Designing a nanobody against ZnuC

A phenylalanine on a surface loop was the most distinctive residue of this site, which also held helical hydrophobic residues, glutamates and arginines. The target was ZnuC, the ATP-binding protein of a bacterial zinc uptake system.

Target sequence: MPEGRRSPADRAEVVAELEHVCVDFGGDRVLDQVDLRIRRGDFLGVIGPNGAGKTTLLRVLLGLVRPTCGHVRLFGQELRRFRDWHRVGYVPQKAVAFETRFPATVLEVVLSGRAGRVGAGRRFGPHDRGAAEAALRTTGLWELRDRLVGRLSVGQQQRVFIARALANEPELLLLDEPTVGVDPEGEERFYGLLRHLNRERGTTVVLVSHDVTAVAREVSQLACLNRTLFFHGPPEEALRAGTVERLYGARNLVVAHRH

Starting nanobody: EVQLVESGGRLVRTGGSLRLSCAASGFIPFILIMGWFRQAPGKEREVVAAIAPFTSSTTHASFVKGRFTISRDNAKNTVYLQMNSLKPEDTAVYYCAANPFSLFLSESDNTYWGQGTQVTVSS

The predicted pose of the binder on its target:
Amino acid sequence: MPEGRRSPADRAEVVAELEHVCVDFGGDRVLDQVDLRIRRGDFLGVIGPNGAGKTTLLRVLLGLVRPTCGHVRLFGQELRRFRDWHRVGYVPQKAVAFETRFPATVLEVVLSGRAGRVGAGRRFGPHDRGAAEAALRTTGLWELRDRLVGRLSVGQQQRVFIARALANEPELLLLDEPTVGVDPEGEERFYGLLRHLNRERGTTVVLVSHDVTAVAREVSQLACLNRTLFFHGPPEEALRAGTVERLYGARNLVVAHRH
Amino acid sequence: EVQLVESGGRLVRTGGSLRLSCAASGFIPFILIMGWFRQAPGKEREVVAAIAPFTSSTTHASFVKGRFTISRDNAKNTVYLQMNSLKPEDTAVYYCAANPFSLFLSESDNTYWGQGTQVTVSS
């Protein structure tokens, strides 16, 4: 069993770190001196209301948004110098907005996840195709590999992007609102997959969501964000301290309690 | 951070040809689609063509179908727009665009843009 929920001194290696991170867009501060350490093996849920900065937090970690203050490190390296992107997987929000006029097969999309391992020229070899096959089998999509992604259900499209993210066998998996538009059975299948990756493979998972009830039941760590990060710890502590209630206001209290 | 630099825009005569280039630097690992938009004076930007960098898959707007061809050179991280049979109505600033989050290229907050290159087609 991993040594989760111990003091910081007993915890595993820090694989991602934000230190006093600020982000400003058009004069508006979206993140304000955010401190967050993500440790190897964590299953972290980042929750907060719409507009809280959750997607911006992920984009900072991905090097897609440059912070206006603070430092970001991945695997001990300053982000601006970080090049080992094959160690990081990303599942974007709204990956399901496909057009049928842009014909990409399931296999093509998943194989594109190998881009971080190939050099200039971006030619994929047998090793890359084997990794894509393994990712497709893990997500239950191998039989659909030649189908156009735009013809799949919302839940199947979500699994395609998960498979794409898994194709590099990442140590850190970042997911942005991954269950939006997914039915309850698909959602359960999704969380089952994340539990498998985290528990059996030791993948560090960071999940951004506004769905407190579902996330709190699945994660080992919860981070509460609304421009500032004002809680990071075991989900039972957040619920006991009333932190979730304050984050969402009174109308969200019923959702946080039991659902 | 992603930087997109367009080149190749110039004055050409009606019926002429032109090749635009877009070089990506600081390329992020998750880019799903790249392509070209254009904006004529007083008009909104409109998509011209798009390509998925790691597939052969392309799309073209109906108003340029058969005349323009999008392509890529994986070795140089460069996307091209070959423009043939140019007409005065093709006169516009052409922008390179990339989106790491969708197989649909649109004017969204998630789209990265170049500075644009002017194409002028004279009678």
């Amino acid at each position: 069993m991993p040594e989760g929920r111990r003091s910081p001194a007993d915890r595993a290696e820090v694989v991602a770190e934000l230190e006093h991170v600020c982000v400003d867009f058009g004069g508006d501060r979206v993140l304000d001196q955010v401190d967050l350490r993500i440790r190897r093996g964590d299953f972290l849920g980042v929750i907060g209301p719409n507009g809280a900065g959750k997607t911006t937090l992920l984009r900072v970690l991905l090097g897609l948004v440059r912070p206006t203050c603070g430092h970001v490190r991945l695997f001990g390296q300053e982000l601006r110098r970080f090049r080992d992107w094959h160690r990081v997987g990303y599942v974007p929000q709204k990956a399901v907005a496909f057009e049928t006029r842009f014909p990409a097969t399931v296999l093509e999309v998943v194989l594109s996840g190998r881009a971080g391992r190939v050099g200039a020229g971006r030619r994929f070899g047998p090793h890359d195709r084997g990794a894509a096959e393994a990712a497709l089998r893990t997500t239950g999509l191998w039989e659909l590999r030649d189908r156009l992604v735009g013809r799949l259900s919302v839940g199947q499209q979500q699994r395609v992007f998960i498979a794409r993210a898994l194709a590099n066998e990442p140590e850190l998996l970042l997911l942005d609102e991954p269950t939006v538009g997914v039915d309850p059975e698909g959602e359960e299948r999704f969380y089952g997959l994340l539990r498998h990756l985290n528990r059996e493979r030791g993948t560090t998972v960071v999940l951004v969501s506004h769905d407190v009830t579902a996330v709190a039941r699945e994660v080992s760590q919860l981070a509460c964000l609304n421009r500032t990060l004002f809680f990071h710890g075991p989900p039972e502590e957040a619920l006991r301290a009333g932190t979730v209630e304050r984050l969402y206001g009174a109308r969200n209290l019923v959702v946080a309690h039991r659902h | 951070e992603v930087q997109l630099v367009e080149s190749g825009g110039r004055l050409v005569r009606t019926g002429g040809s032109l090749r635009l280039s877009c070089a990506a630097s600081g390329f992020i690992p998750f880019i799903l689609i790249m392509g070209w938009f254009r904006q004529a004076p007083g008009k909104e930007r409109e998509v011209v063509a798009a390509i998925a960098p790691f597939t052969s898959s392309t799309t073209h707007a109906s108003f340029v179908k058969g005349r323009f061809t999008i392509s890529r050179d994986n070795a140089k991280n460069t996307v091209y727009l070959q423009m043939n049979s140019l007409k005065p109505e093709d006169t516009a600033v052409y922008y390179c665009a990339a989106n790491p989050f969708s197989l649909f290229l649109s004017e969204s907050d998630n789209t990265y843009w170049g500075q644009g290159t002017q194409v002028t087609v004279s009678s």

Every structure and binding outcome here was predicted, not measured. Numbering runs sequentially along each chain and follows no antibody scheme. In each round, a script made substitutions in the template, the best nanobody so far.

1. S57→R in CDR2 came with S102→T and F104→R in CDR3. The starting nanobody could not be placed reliably, so its contacts were unknown. The binder bearing these substitutions was predicted to stick better and became the template. R57 lay against target F102, hydrogen-bonded to the backbone of target P103 and formed a salt bridge with target E108. T102 met target P92 and A95, and R104 met target K94, V96 and A97. The charge pairing may have anchored the pose, but no substitution was tested alone.

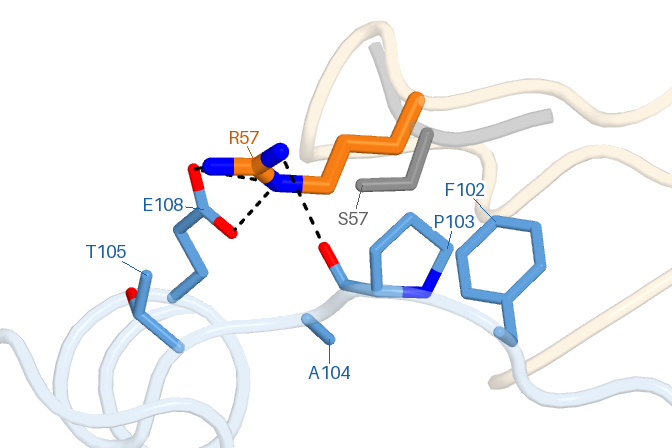
S57→R near target F102, P103 and E108, with the old side chain gray, the new one orange and target residues blue. Only one of the repeated predictions is pictured each time, with dashes for its possible hydrogen bonds; some don't hold up in repeat predictions, and the text doesn't count them.

2. F27→N, L32→V and S106→E came together. F27 had no lasting contact, L32 rested on target F161 and R164, and S106 grazed target E99. The changes hurt predicted binding. N27 hydrogen-bonded to target W85, but V32 only brushed target R164, E106 found no partner, and binder L103 lost its backbone hydrogen bond to target A95. Valine was perhaps too short to replace leucine.

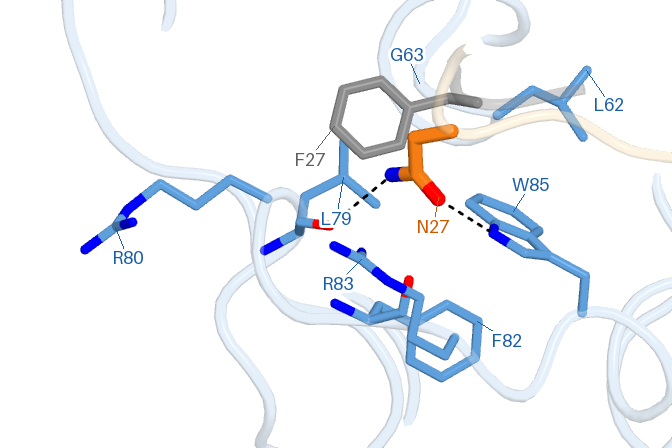
F27→N near target L62, F82 and W85.

3. R104→T replaced the arginine lying along target K94, V96 and A97. The result was modelled as about as tight a binder as the template, which was kept. T104 only skimmed target F98 and E99, and the backbone bond from binder L103 to target A95 disappeared. Apparently neither that bond nor the arginine was essential.

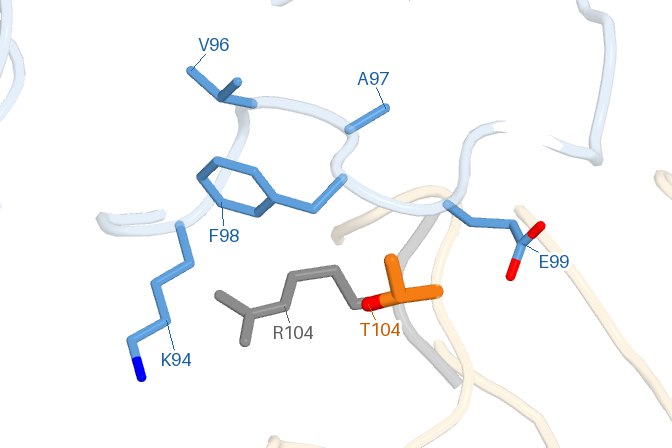
R104→T near target K94, V96, A97 and E99.

4. L32→F, F54→I and T55→E replaced residues touching target F161 and R164, A115 and F124, and E108, respectively. In the prediction, this variant behaved as a severely compromised binder. It had no reliable placement, so the cause was uncertain. E55 may have repelled target E108, or F32 may have been too bulky.

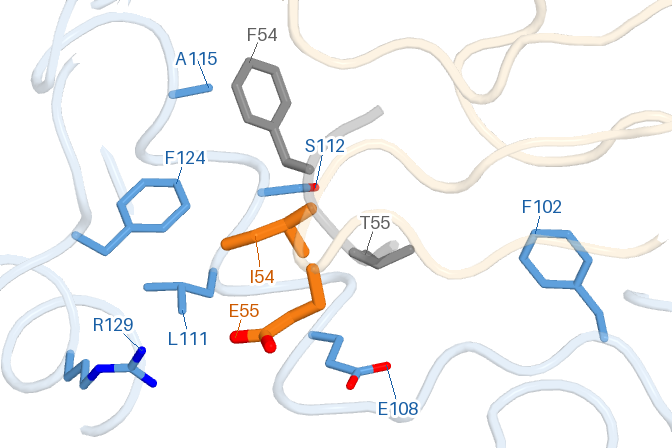
F54→I and T55→E with target E108, A115 and F124.

5. I33→L altered a CDR1 residue resting on target F102. The computed verdict was improvement, and this became the template. L33 kept the same partner, while binder L32, T59 and L103 gained contacts with target V109, P103 and A104, respectively. Moving the side chain's branch away from the backbone probably let the neighbouring loops settle closer.

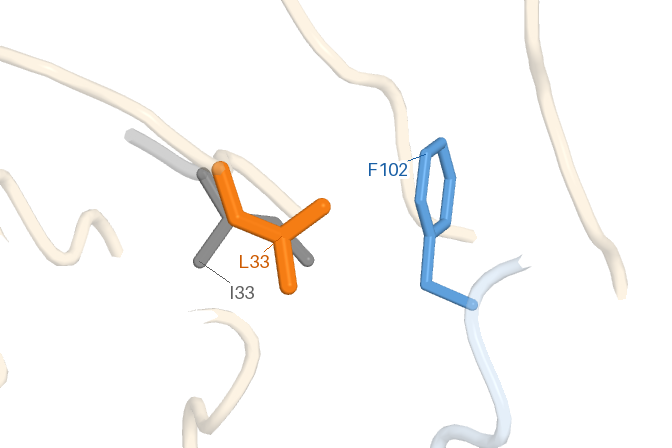
I33→L beside target F102.

6. F54→Y, T102→E and L103→F were combined. F54 had touched target A115 and F124, T102 target P92 and A95, and L103 target A95, A104 and V149. In the modelled complex, the variant bound less favorably than the template. Y54 added target S112, but E102 merely grazed target K94, and F103 moved to target F98, F102 and V109. Binder P100 also lost its backbone hydrogen bond to target R164, suggesting a poorly seated CDR3.

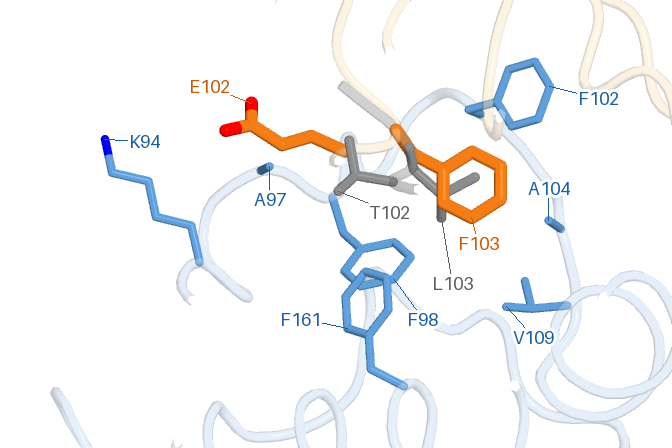
L103→F and T102→E near target K94, F98, F102 and V109.

7. F30→L, A50→M and F101→M followed. The F30 backbone had bonded to target R164, A50 had touched target F102, and F101 had rested on target L64 and Y90. This binder was predicted to stick far worse than the template. The pose shifted, putting L30 on target L62, M50 on target E99, and M101 among target R59, L64, Y90 and P92. Crowding at position 50 or loss of the ring at 101 could have been responsible.

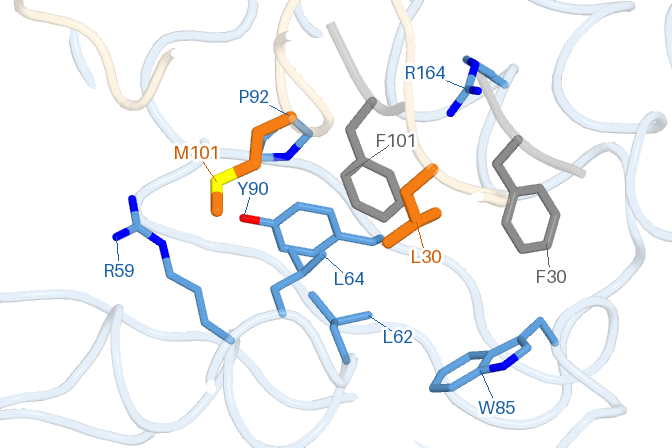
F101→M and F30→L near target L62, L64, Y90 and R164.

8. L33→P replaced the leucine against target F102. The change badly hurt predicted binding, leaving no dependable pose. Proline restricts the backbone and lacks an amide hydrogen, so it may have distorted the end of CDR1.

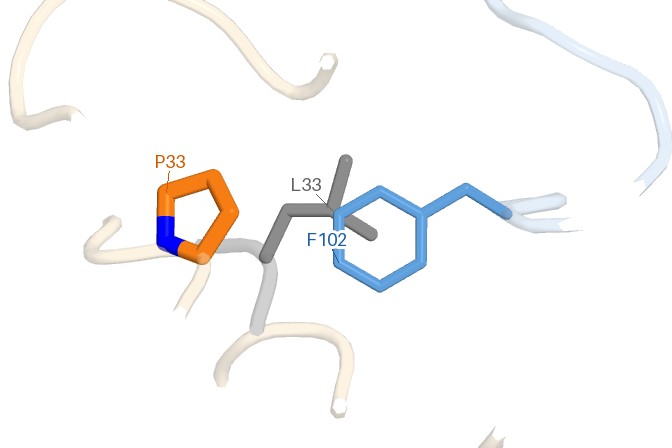
L33→P with target F102.

9. L32→V, L103→F and L105→V replaced three leucines. L32 had touched target V109, F161 and R164, L103 had met target A95, A104 and V149, and L105 had grazed target T100. The result was modelled as a much looser binder. In a shifted pose, V32 scarcely reached target R164, F103 lay on target F98, V109 and F161, and V105 had no stable partner. Both V32 and F103 had appeared in earlier setbacks, though never alone.

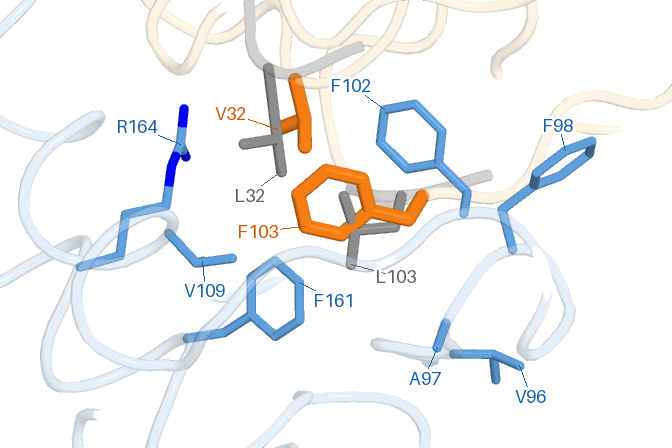
L103→F and L32→V near target F98, V109, F161 and R164.

10. L103→V alone shortened the residue touching target A95, A104 and V149. The variant behaved as a greatly compromised binder in the prediction. V103 touched only target F161, and binder R57, T102 and D109 lost their packing against target F102, P92 and R59, respectively. Leucine's length and shape seemed to seat the wider interface.

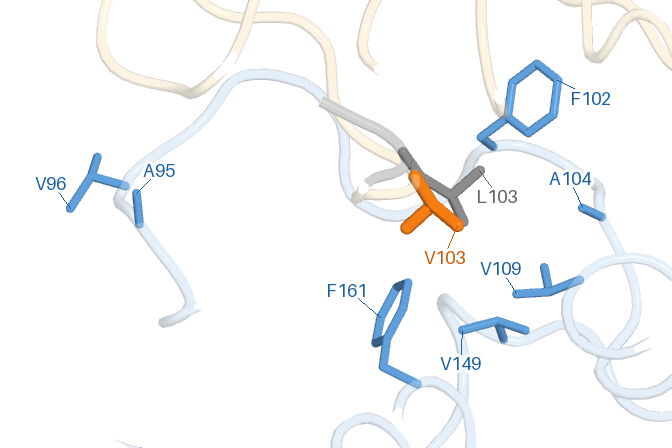
L103→V near target A104, V149 and F161.

11. A52→L and F54→T changed CDR2, where A52 had touched target F102, and F54 target A115 and F124. The computed verdict was improvement, and both entered the template. L52 reached target F102 and E108, T54 met target S112 and F124, and binder L103 gained target F161. Better filling beside target F102 may have outweighed losses elsewhere, including the salt bridge from binder D109 to target R59.

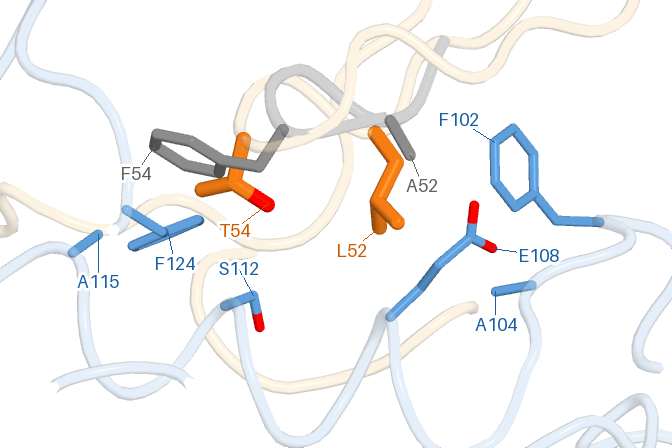
F54→T and A52→L near target F102, E108, S112 and F124.

12. I28→F was paired with E107→H. I28 had no persistent contact, and E107 sat near the like-charged target E99. In the modelled complex, the variant bound about as favorably as the template, which stayed. Neither new residue engaged the target, and any repulsion relieved was probably minor.

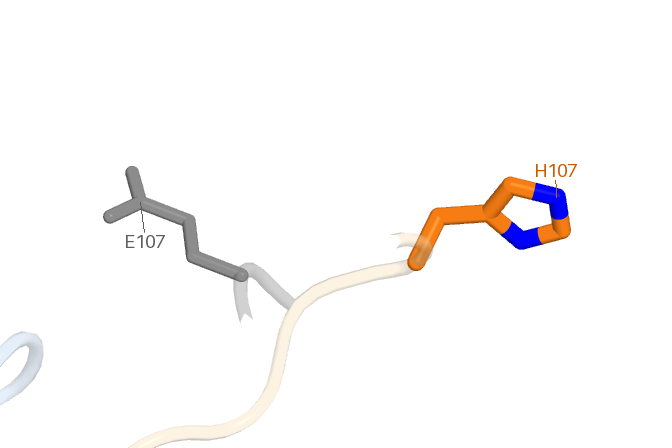
E107→H, with the old binder laid onto the new pose and no target residue close enough to draw.

13. F30→Q came with L33→Y. F30 had touched target G116 and bonded through its backbone to target R164, while L33 lay on target F102. This binder was predicted to stick worse than the template. Q30 met target G113 and Y33 stayed on target F102, but binder T59 lost target P103, and binder L103 lost target A104 and V109. The larger tyrosine may have propped the surfaces apart.

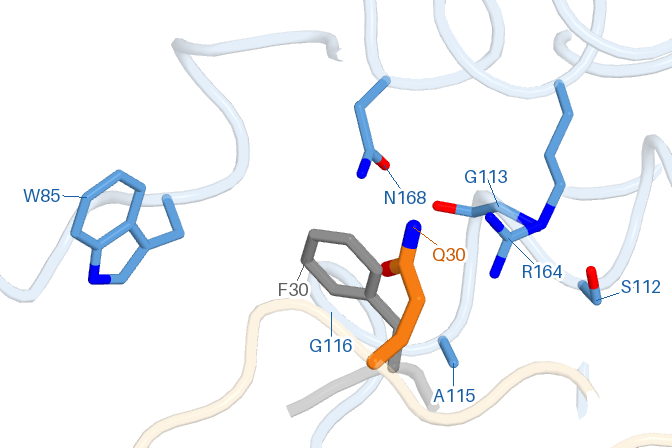
F30→Q near target G113, G116 and R164.

14. F30→Y, L32→N and D109→G were combined. F30 had contacted target G116 and R164, L32 target F161 and R164, and the D109 backbone target R59. The changes greatly hurt predicted binding. Y30 and G109 made only glancing contacts, and N32 hydrogen-bonded to target S112. That bond was plausibly a poor exchange for hydrophobic packing, although its effect was not isolated.

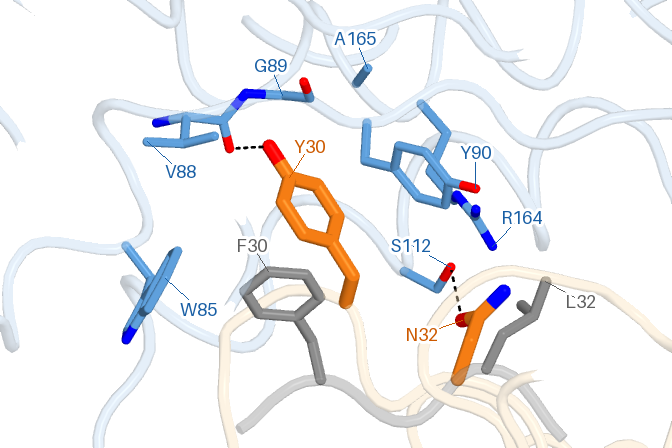
F30→Y and L32→N near target Y90, S112 and R164.

15. F30→R alone replaced the residue contacting target G116 and R164. The result was modelled as about as tight a binder as the template and was not adopted. R30 lay on target G113 and G116 and hydrogen-bonded to the backbones of target W85 and G113. The ring therefore seemed dispensable, perhaps because polar contacts compensated.

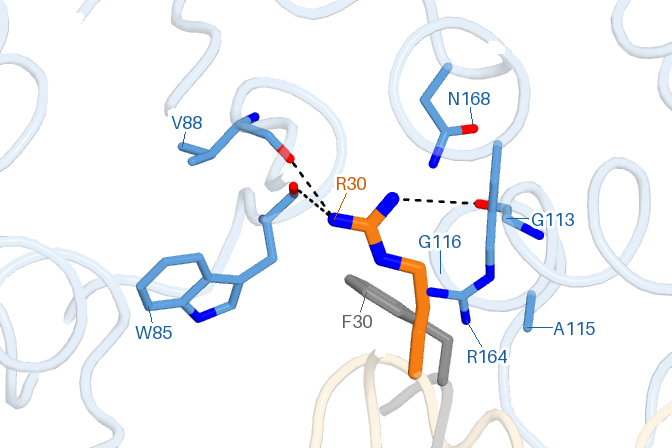
F30→R near target W85, G113 and G116.

16. F30→R was joined by T55→S and P100→L. F30 had contacted target G116 and R164, T55 target E108, and the P100 backbone target R164. The variant behaved as an improved binder in the prediction and was adopted. R30 lay on target W85 and bonded to the backbone of target L62, while S55 only grazed target E108. L100 kept the backbone bond and added packing on target L64, a plausible but unproven source of the gain.

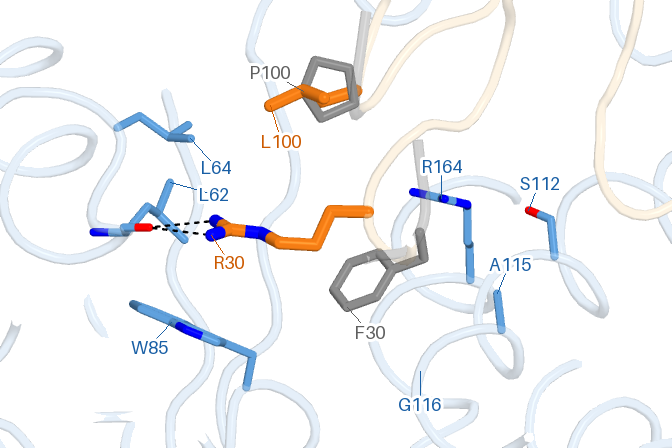
F30→R and P100→L near target L62, L64, W85 and R164.

The best design carried F30→R, I33→L, A52→L, F54→T, T55→S, S57→R, P100→L, S102→T and F104→R, and was predicted to bind far better than the start, with a confidently modelled interface.

Final sequence: EVQLVESGGRLVRTGGSLRLSCAASGFIPRILLMGWFRQAPGKEREVVAAILPTSSRTTHASFVKGRFTISRDNAKNTVYLQMNSLKPEDTAVYYCAANLFTLRLSESDNTYWGQGTQVTVSS

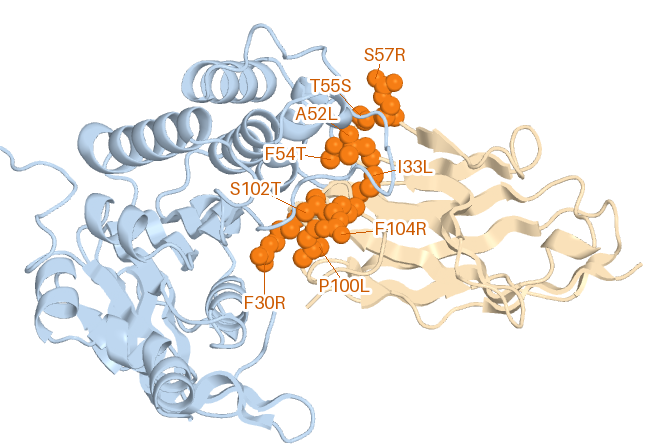
The final complex, with the target pale blue, the binder pale orange and side chains that differ from the start as orange spheres.

The predictions favored surrounding target F102 with aliphatic binder residues, L33, A50 and L52, alongside R57 paired with target E108. They also favored leucine at binder position 103, among target A104, V109, V149 and F161, and probably at 32, against target F161 and R164. Binder L100 and F101 covered target L64, while T54 and T102 supplied compact contacts. Single substitutions gave the clearest support to L33 and L103, whereas positions 28, 30, 104 and 107 tolerated some change. The predictions disfavored proline at 33 and valine at 103. Less certainly, since these came only in combinations, they disfavored replacing L32 or F101, larger residues at 33, 50 or 103, and glutamate at 55 or 102.